# Mutational analysis of a minibinder against a TfoX/Sxy family protein

The target is a TfoX/Sxy family protein from Actinomycetes.

Target sequence: MTPRADLIERLRALLADEPSTREVSVFGGRAFMVDDKMVVSVLKDGDLLVRVDAARHDELLRRPGATQAEMGAGRTMGPGWITVSAASIAGDGLSSWLDVALEHNRATTTRRA

Starting binder sequence: MSEFMKKAERIAKYVSKEASKLSLKELKEYFKKVEKFFEENNDKDPKGEPYFLYSIGKLDDLIDKKEAEEQ

In silico complex, binder last:
Amino acid sequence: MTPRADLIERLRALLADEPSTREVSVFGGRAFMVDDKMVVSVLKDGDLLVRVDAARHDELLRRPGATQAEMGAGRTMGPGWITVSAASIAGDGLSSWLDVALEHNRATTTRRA
Amino acid sequence: MSEFMKKAERIAKYVSKEASKLSLKELKEYFKKVEKFFEENNDKDPKGEPYFLYSIGKLDDLIDKKEAEEQ
Repeated sequence: MTPRADLIERLRALLADEPSTREVSVFGGRAFMVDDKMVVSVLKDGDLLVRVDAARHDELLRRPGATQAEMGAGRTMGPGWITVSAASIAGDGLSSWLDVALEHNRATTTRRA
Repeated sequence: MSEFMKKAERIAKYVSKEASKLSLKELKEYFKKVEKFFEENNDKDPKGEPYFLYSIGKLDDLIDKKEAEEQ
């Protein structure tokens, strides 16, 4: 199993208890949606895009393997969008990053009320 | 730059600057159109990947805000 395929299966297992999960496949990657909002995406290159609270962006950038998510052509996606290297989440790091993403996702959904 | 990439850029710019003016119904319909556009062009230039993810994620945020305002 390739590292990207393994990451996708690990995310499916970690999200198994989330009641409203779906996946979107484009450009060879896989975006994971909870309550129709993106929480993480496995990128075409095998890294993980993570959506986080913008207020925690600088703090979370200090984690191993974390970088500012790039749009291309010298542009970034801005605060709240972090790319995490595949190597840094090969172990237990994946569940920690997913917890951060889910915390943000749930906080946004709860505020709708 | 390809025509696909030009449109992907226009979509991301519209989402970041103008889409907040749409109603909830319009946002949900636009979300589907954007998702379909990227899915139909998923074999095109892979540099489109960050534009897809950014556009969808920002539209998620906008829809969530509009739903909260209506609850």

All structures and binding outcomes described here are computed rather than measured.

## 1. D64L

D64L is predicted to be neutral, so the starting design remains the parent, the best design so far. In binder helix 3, Asp64 rests against target Thr108, whereas leucine meets target Lys37. Trading one contact for another apparently leaves the balance unchanged.

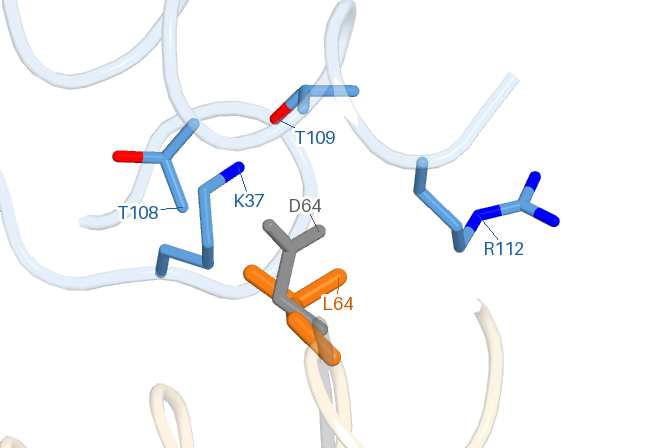
D64L, with the old side chain in gray, the new one in orange, and target Lys37, Thr108, Thr109 and Arg112 in blue. These views use one predicted model apiece and draw its polar contacts as dashes; the text follows the consensus of the predictions, so the two can differ.

## 2. F4W

The F4W mutant is predicted to bind worse than the parent and is set aside. Both rings at this helix 1 position lie against target Phe27. The larger indole finds no additional partner and may be harder to accommodate.

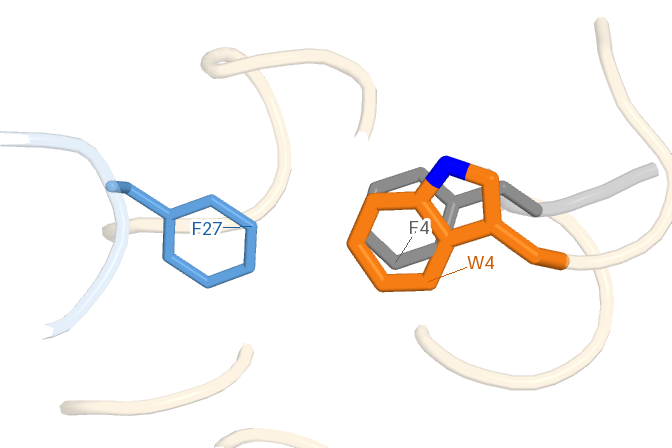
F4W beside target Phe27.

## 3. G57Y

With G57Y, predicted affinity falls sharply, and the parent is kept. The backbone of Gly57, in binder helix 3, hydrogen-bonds to target Arg51. Tyrosine instead meets target Met77, Gly78 and Trp81, and the binder shifts. Some contacts form elsewhere, but binder Asn42 loses its hydrogen bond to the target Phe27 backbone. The helix probably sits too close here to admit a large ring.

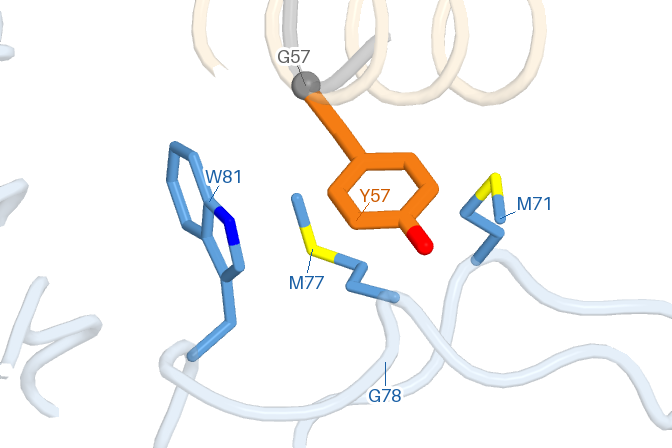
G57Y, with the old binder laid onto the new pose, near target Met71, Met77, Gly78 and Trp81.

## 4. E49R

E49R is disfavored by the calculation and is not retained. Glu49, in binder helix 3, contacts target Phe27, Leu43 and Lys44 and hydrogen-bonds to the Lys44 backbone. Arginine bonds to the Phe27 backbone instead and leaves Leu43, while binder Pro46 and Phe52 also lose contacts. A positive charge beside target Lys44 may add to the cost.

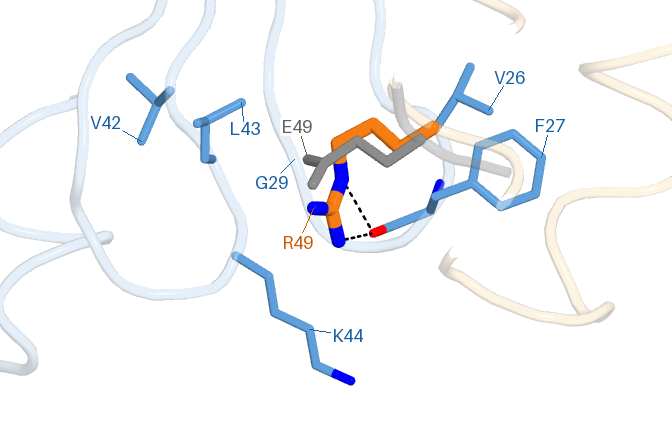
E49R among target Val26, Phe27, Leu43 and Lys44.

## 5. E49M

The E49M mutant is expected to be a weaker binder, so glutamate stays. Methionine lies against target Val26, Phe27 and Gly29, giving up Leu43 and Lys44. Its flexible, nonpolar side chain seemingly fails to repay the lost hydrogen bond to the target backbone.

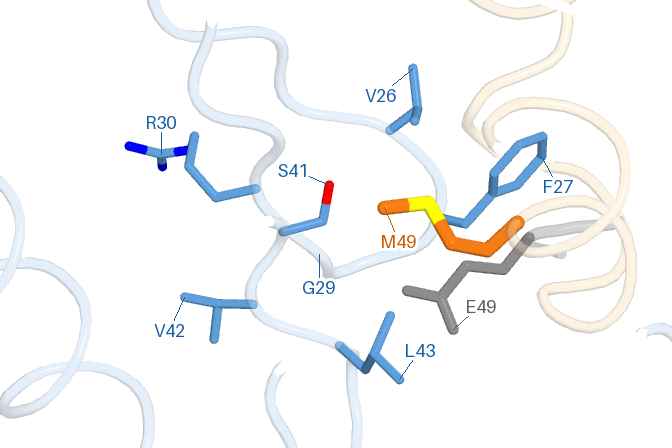
E49M among target Val26, Phe27, Gly29 and Leu43.

## 6. N41Y

N41Y is predicted to be deleterious and is dropped. At this helix 2 position, asparagine and tyrosine alike only graze target Phe27. Binder Asp64 loses its distant contact with target Thr108, but the contacts offer no clear explanation.

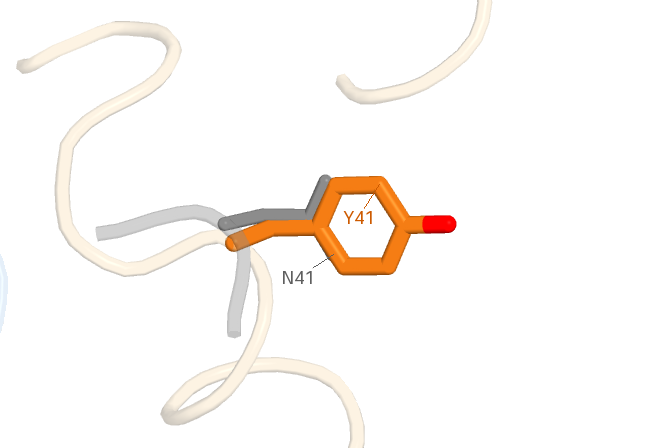
N41Y, with no target residue near enough to be drawn.

## 7. D61N

The D61N mutant is predicted to bind better and becomes the parent. In binder helix 3, a salt bridge to target Arg51 gives way to a hydrogen bond from the neutral amide. Binder Phe31 gains contact with target Met33, and binder Glu35 and Glu39 with target Val24, although binder Asn42, Tyr51 and Phe52 each lose an interaction. The benefit may come from a better seating of helix 2.

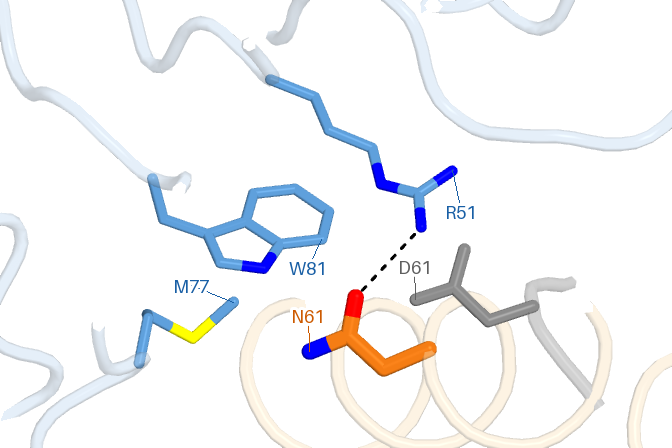
D61N with target Arg51, Met77 and Trp81.

## 8. F4I

F4I leaves predicted affinity about level with the D61N parent and is not adopted. Isoleucine loses the contact with target Phe27 and finds no lasting replacement, while binder Asn61 gains a hydrogen bond to target Trp81. The ring at position 4 thus appears dispensable.

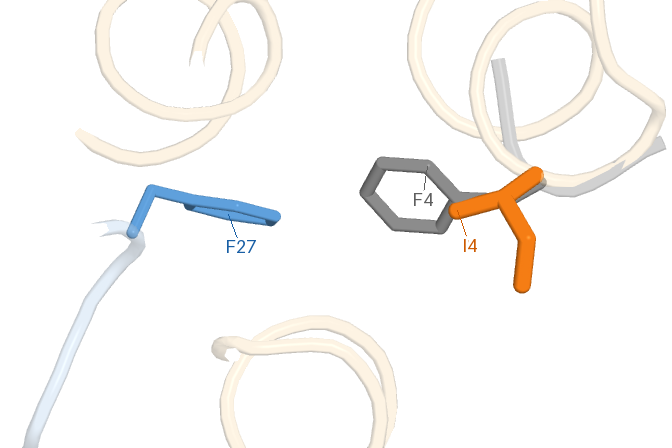
F4I beside target Phe27.

## 9. N42R

The calculation neither favors nor disfavors N42R, and the parent stands. In this binder loop, both residues contact target Ser25 and Val26 and form a backbone-to-backbone hydrogen bond with Phe27. Such a bond needs no particular side chain, which may explain the tolerance.

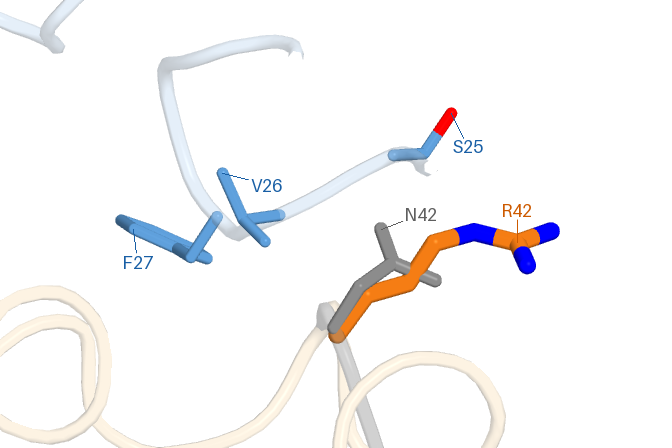
N42R alongside target Ser25, Val26 and Phe27.

## 10. E49W

Predicted affinity rises with E49W, making D61N+E49W the parent. Glutamate touches target Phe27 and Lys44 and bonds to the Lys44 backbone. Tryptophan spreads across target Val26, Phe27, Gly29, Arg30 and Ala31 and hydrogen-bonds to the Val42 backbone. Elsewhere, binder Glu9 gains a salt bridge with target Arg75.

The indole probably succeeds by combining broad packing with a hydrogen bond. Methionine reaches part of this surface without the bond, and arginine makes a bond with less packing.

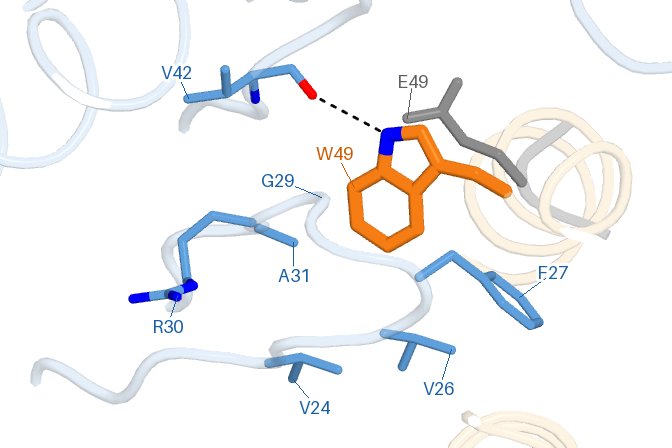
E49W among target Val26, Phe27, Gly29, Arg30, Ala31 and Val42.

## 11. K58W

K58W is predicted to be strongly deleterious and is discarded. Lys58, in binder helix 3, leans on target Met77, whereas tryptophan holds no stable contact with the target. The rigid indole may be unable to follow the path of the slender lysine chain.

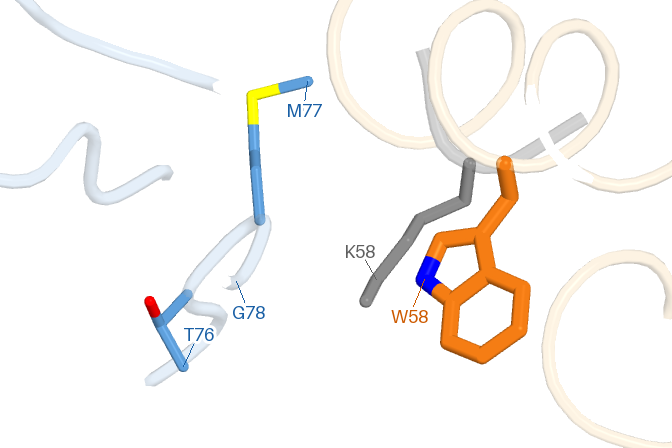
K58W near target Thr76, Met77 and Gly78.

## 12. F52Y

The F52Y mutant is expected to bind about as well as the parent, which is kept. This helix 3 ring preserves its contact with target Val24 and adds Val26, while binder Phe31 leaves target Met33. The hydroxyl seems tolerated, with gains and losses roughly cancelling.

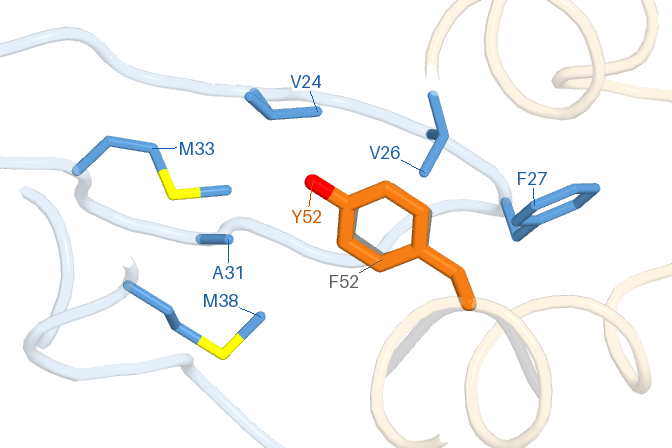
F52Y near target Val24, Val26 and Met33.

## 13. F38I

F38I is heavily disfavored by the calculation and is not carried forward. Phe38, in binder helix 2, lies against target Phe27. With isoleucine, the binder cannot be placed reliably, so the new contacts are unknown. A shorter, branched side chain plausibly cannot replace the packing between the two rings.

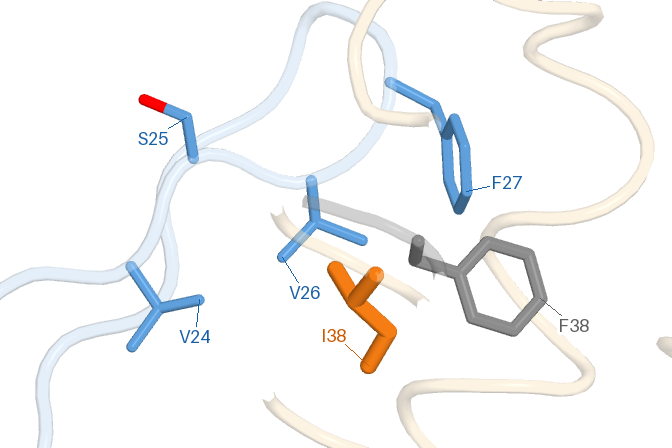
F38I near target Val24, Ser25, Val26 and Phe27.

## 14. Y51L

Y51L is predicted to make little difference, and tyrosine is retained. This helix 3 residue exchanges a contact with target Gly72 for one with Arg75 in the same loop, suggesting that an aromatic ring is unnecessary here.

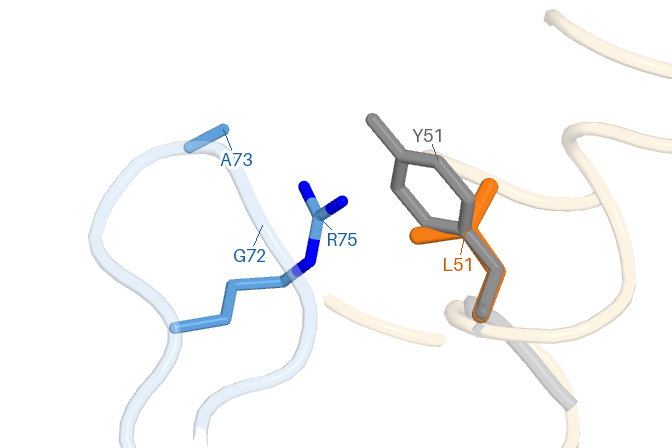
Y51L beside target Gly72, Ala73 and Arg75.

## 15. D60Y

The D60Y mutant is predicted to bind far worse, leaving the parent in place. Asp60, in binder helix 3, contacts target Lys37 and hydrogen-bonds to the backbone of target Met38. The mutant yields no trustworthy model of the complex, but tyrosine likely both breaks this bond and crowds the site.

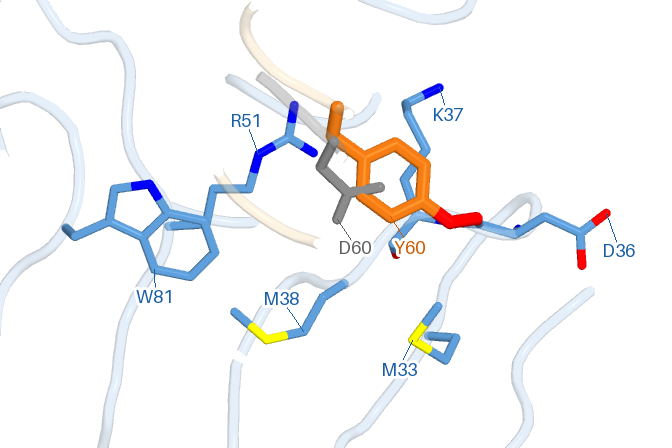
D60Y near target Lys37, Met38 and Arg51.

## 16. K58M

K58M is predicted to be beneficial, and D61N+E49W+K58M becomes the parent. Methionine keeps the contact that lysine makes with target Met77 and also reaches target Trp81. Given the result with tryptophan, this nonpolar patch appears to suit a hydrophobic side chain that is slim and flexible.

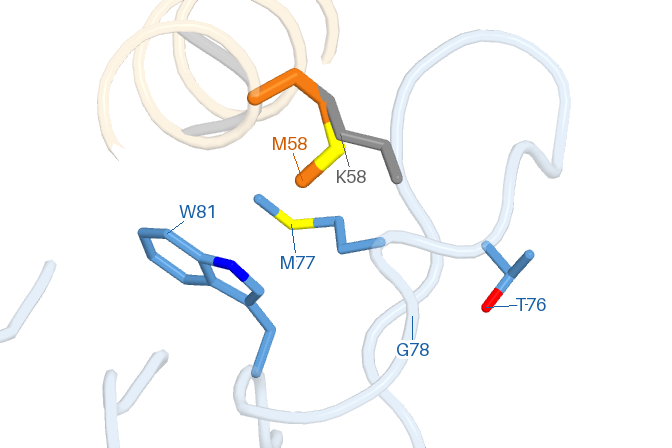
K58M with target Thr76, Met77, Gly78 and Trp81.

## 17. L53F

With L53F, predicted affinity falls, so leucine stays. Leu53, in binder helix 3, nestles against target Met38, Leu49 and Met71. Phenylalanine adds target Ala31, Ser41 and Leu43, but binder Trp49 loses target Val26, binder Phe31 loses target Met33, and the salt bridge from binder Glu9 breaks. The larger ring may gain its contacts by disturbing the surrounding fit.

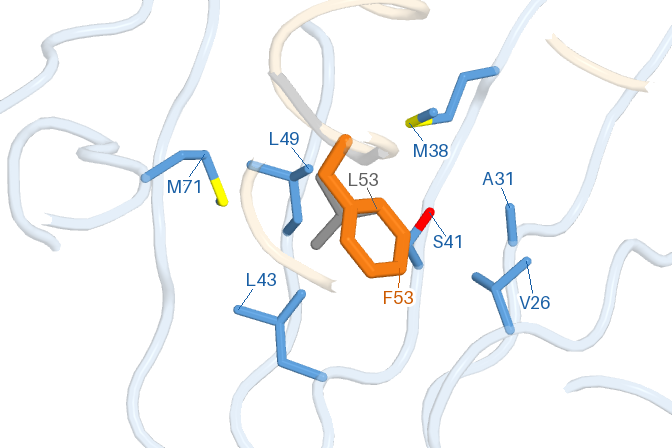
L53F among target Ala31, Met38, Ser41, Leu43, Leu49 and Met71.

## 18. K13E

The calculation treats K13E as neutral, and the parent is unchanged. Lys13, in binder helix 1, only brushes target Arg75, whereas glutamate forms a salt bridge with it. The bridge may add little because binder Glu9 already pairs with that arginine in the parent.

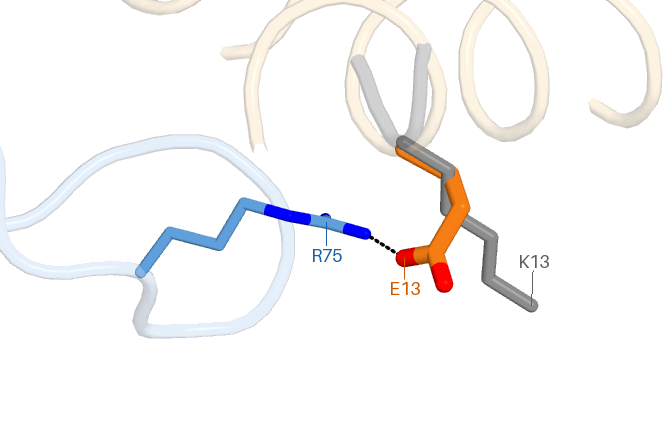
K13E beside target Arg75.

## The final design and what the target favors

The best design overall is D61N+E49W+K58M. It is predicted to bind far better than the starting design, and its interface is modelled with confidence.

Final binder sequence: MSEFMKKAERIAKYVSKEASKLSLKELKEYFKKVEKFFEENNDKDPKGWPYFLYSIGMLDNLIDKKEAEEQ

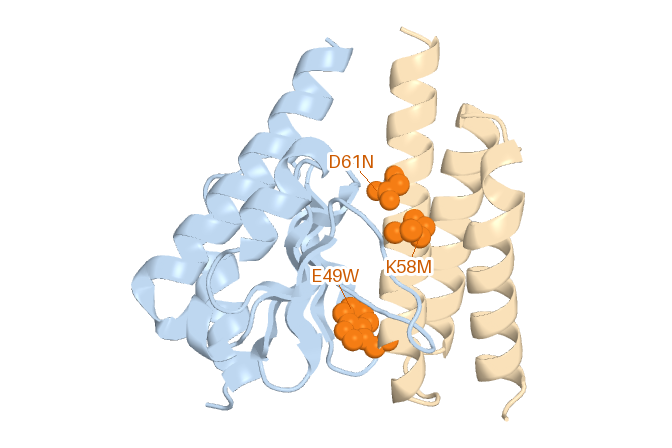
The final complex, with the target in pale blue, the binder in pale orange, and side chains that differ from the start as orange spheres.

The predictions favor an interface carried mainly by binder helix 3. Position 49 does best with tryptophan, which covers the target surface from Val26 to Ala31 and bonds to the target backbone. Leucine at 53 and methionine at 58 supply moderately sized nonpolar side chains. Compact polar residues suit 60 and 61, with aspartate bonding to the target Met38 backbone and asparagine to target Arg51 and Trp81. From helix 2, binder Phe38 appears to provide an important aromatic contact with target Phe27.

Binder positions 13, 42, 51, 52 and 64 tolerate the mutations tried without predicted gain, as does position 4 with isoleucine. The predictions disfavor arginine or methionine at 49, isoleucine at 38, and added aromatic bulk at 4, 41 and 53, and most strongly at 57, 58 and 60.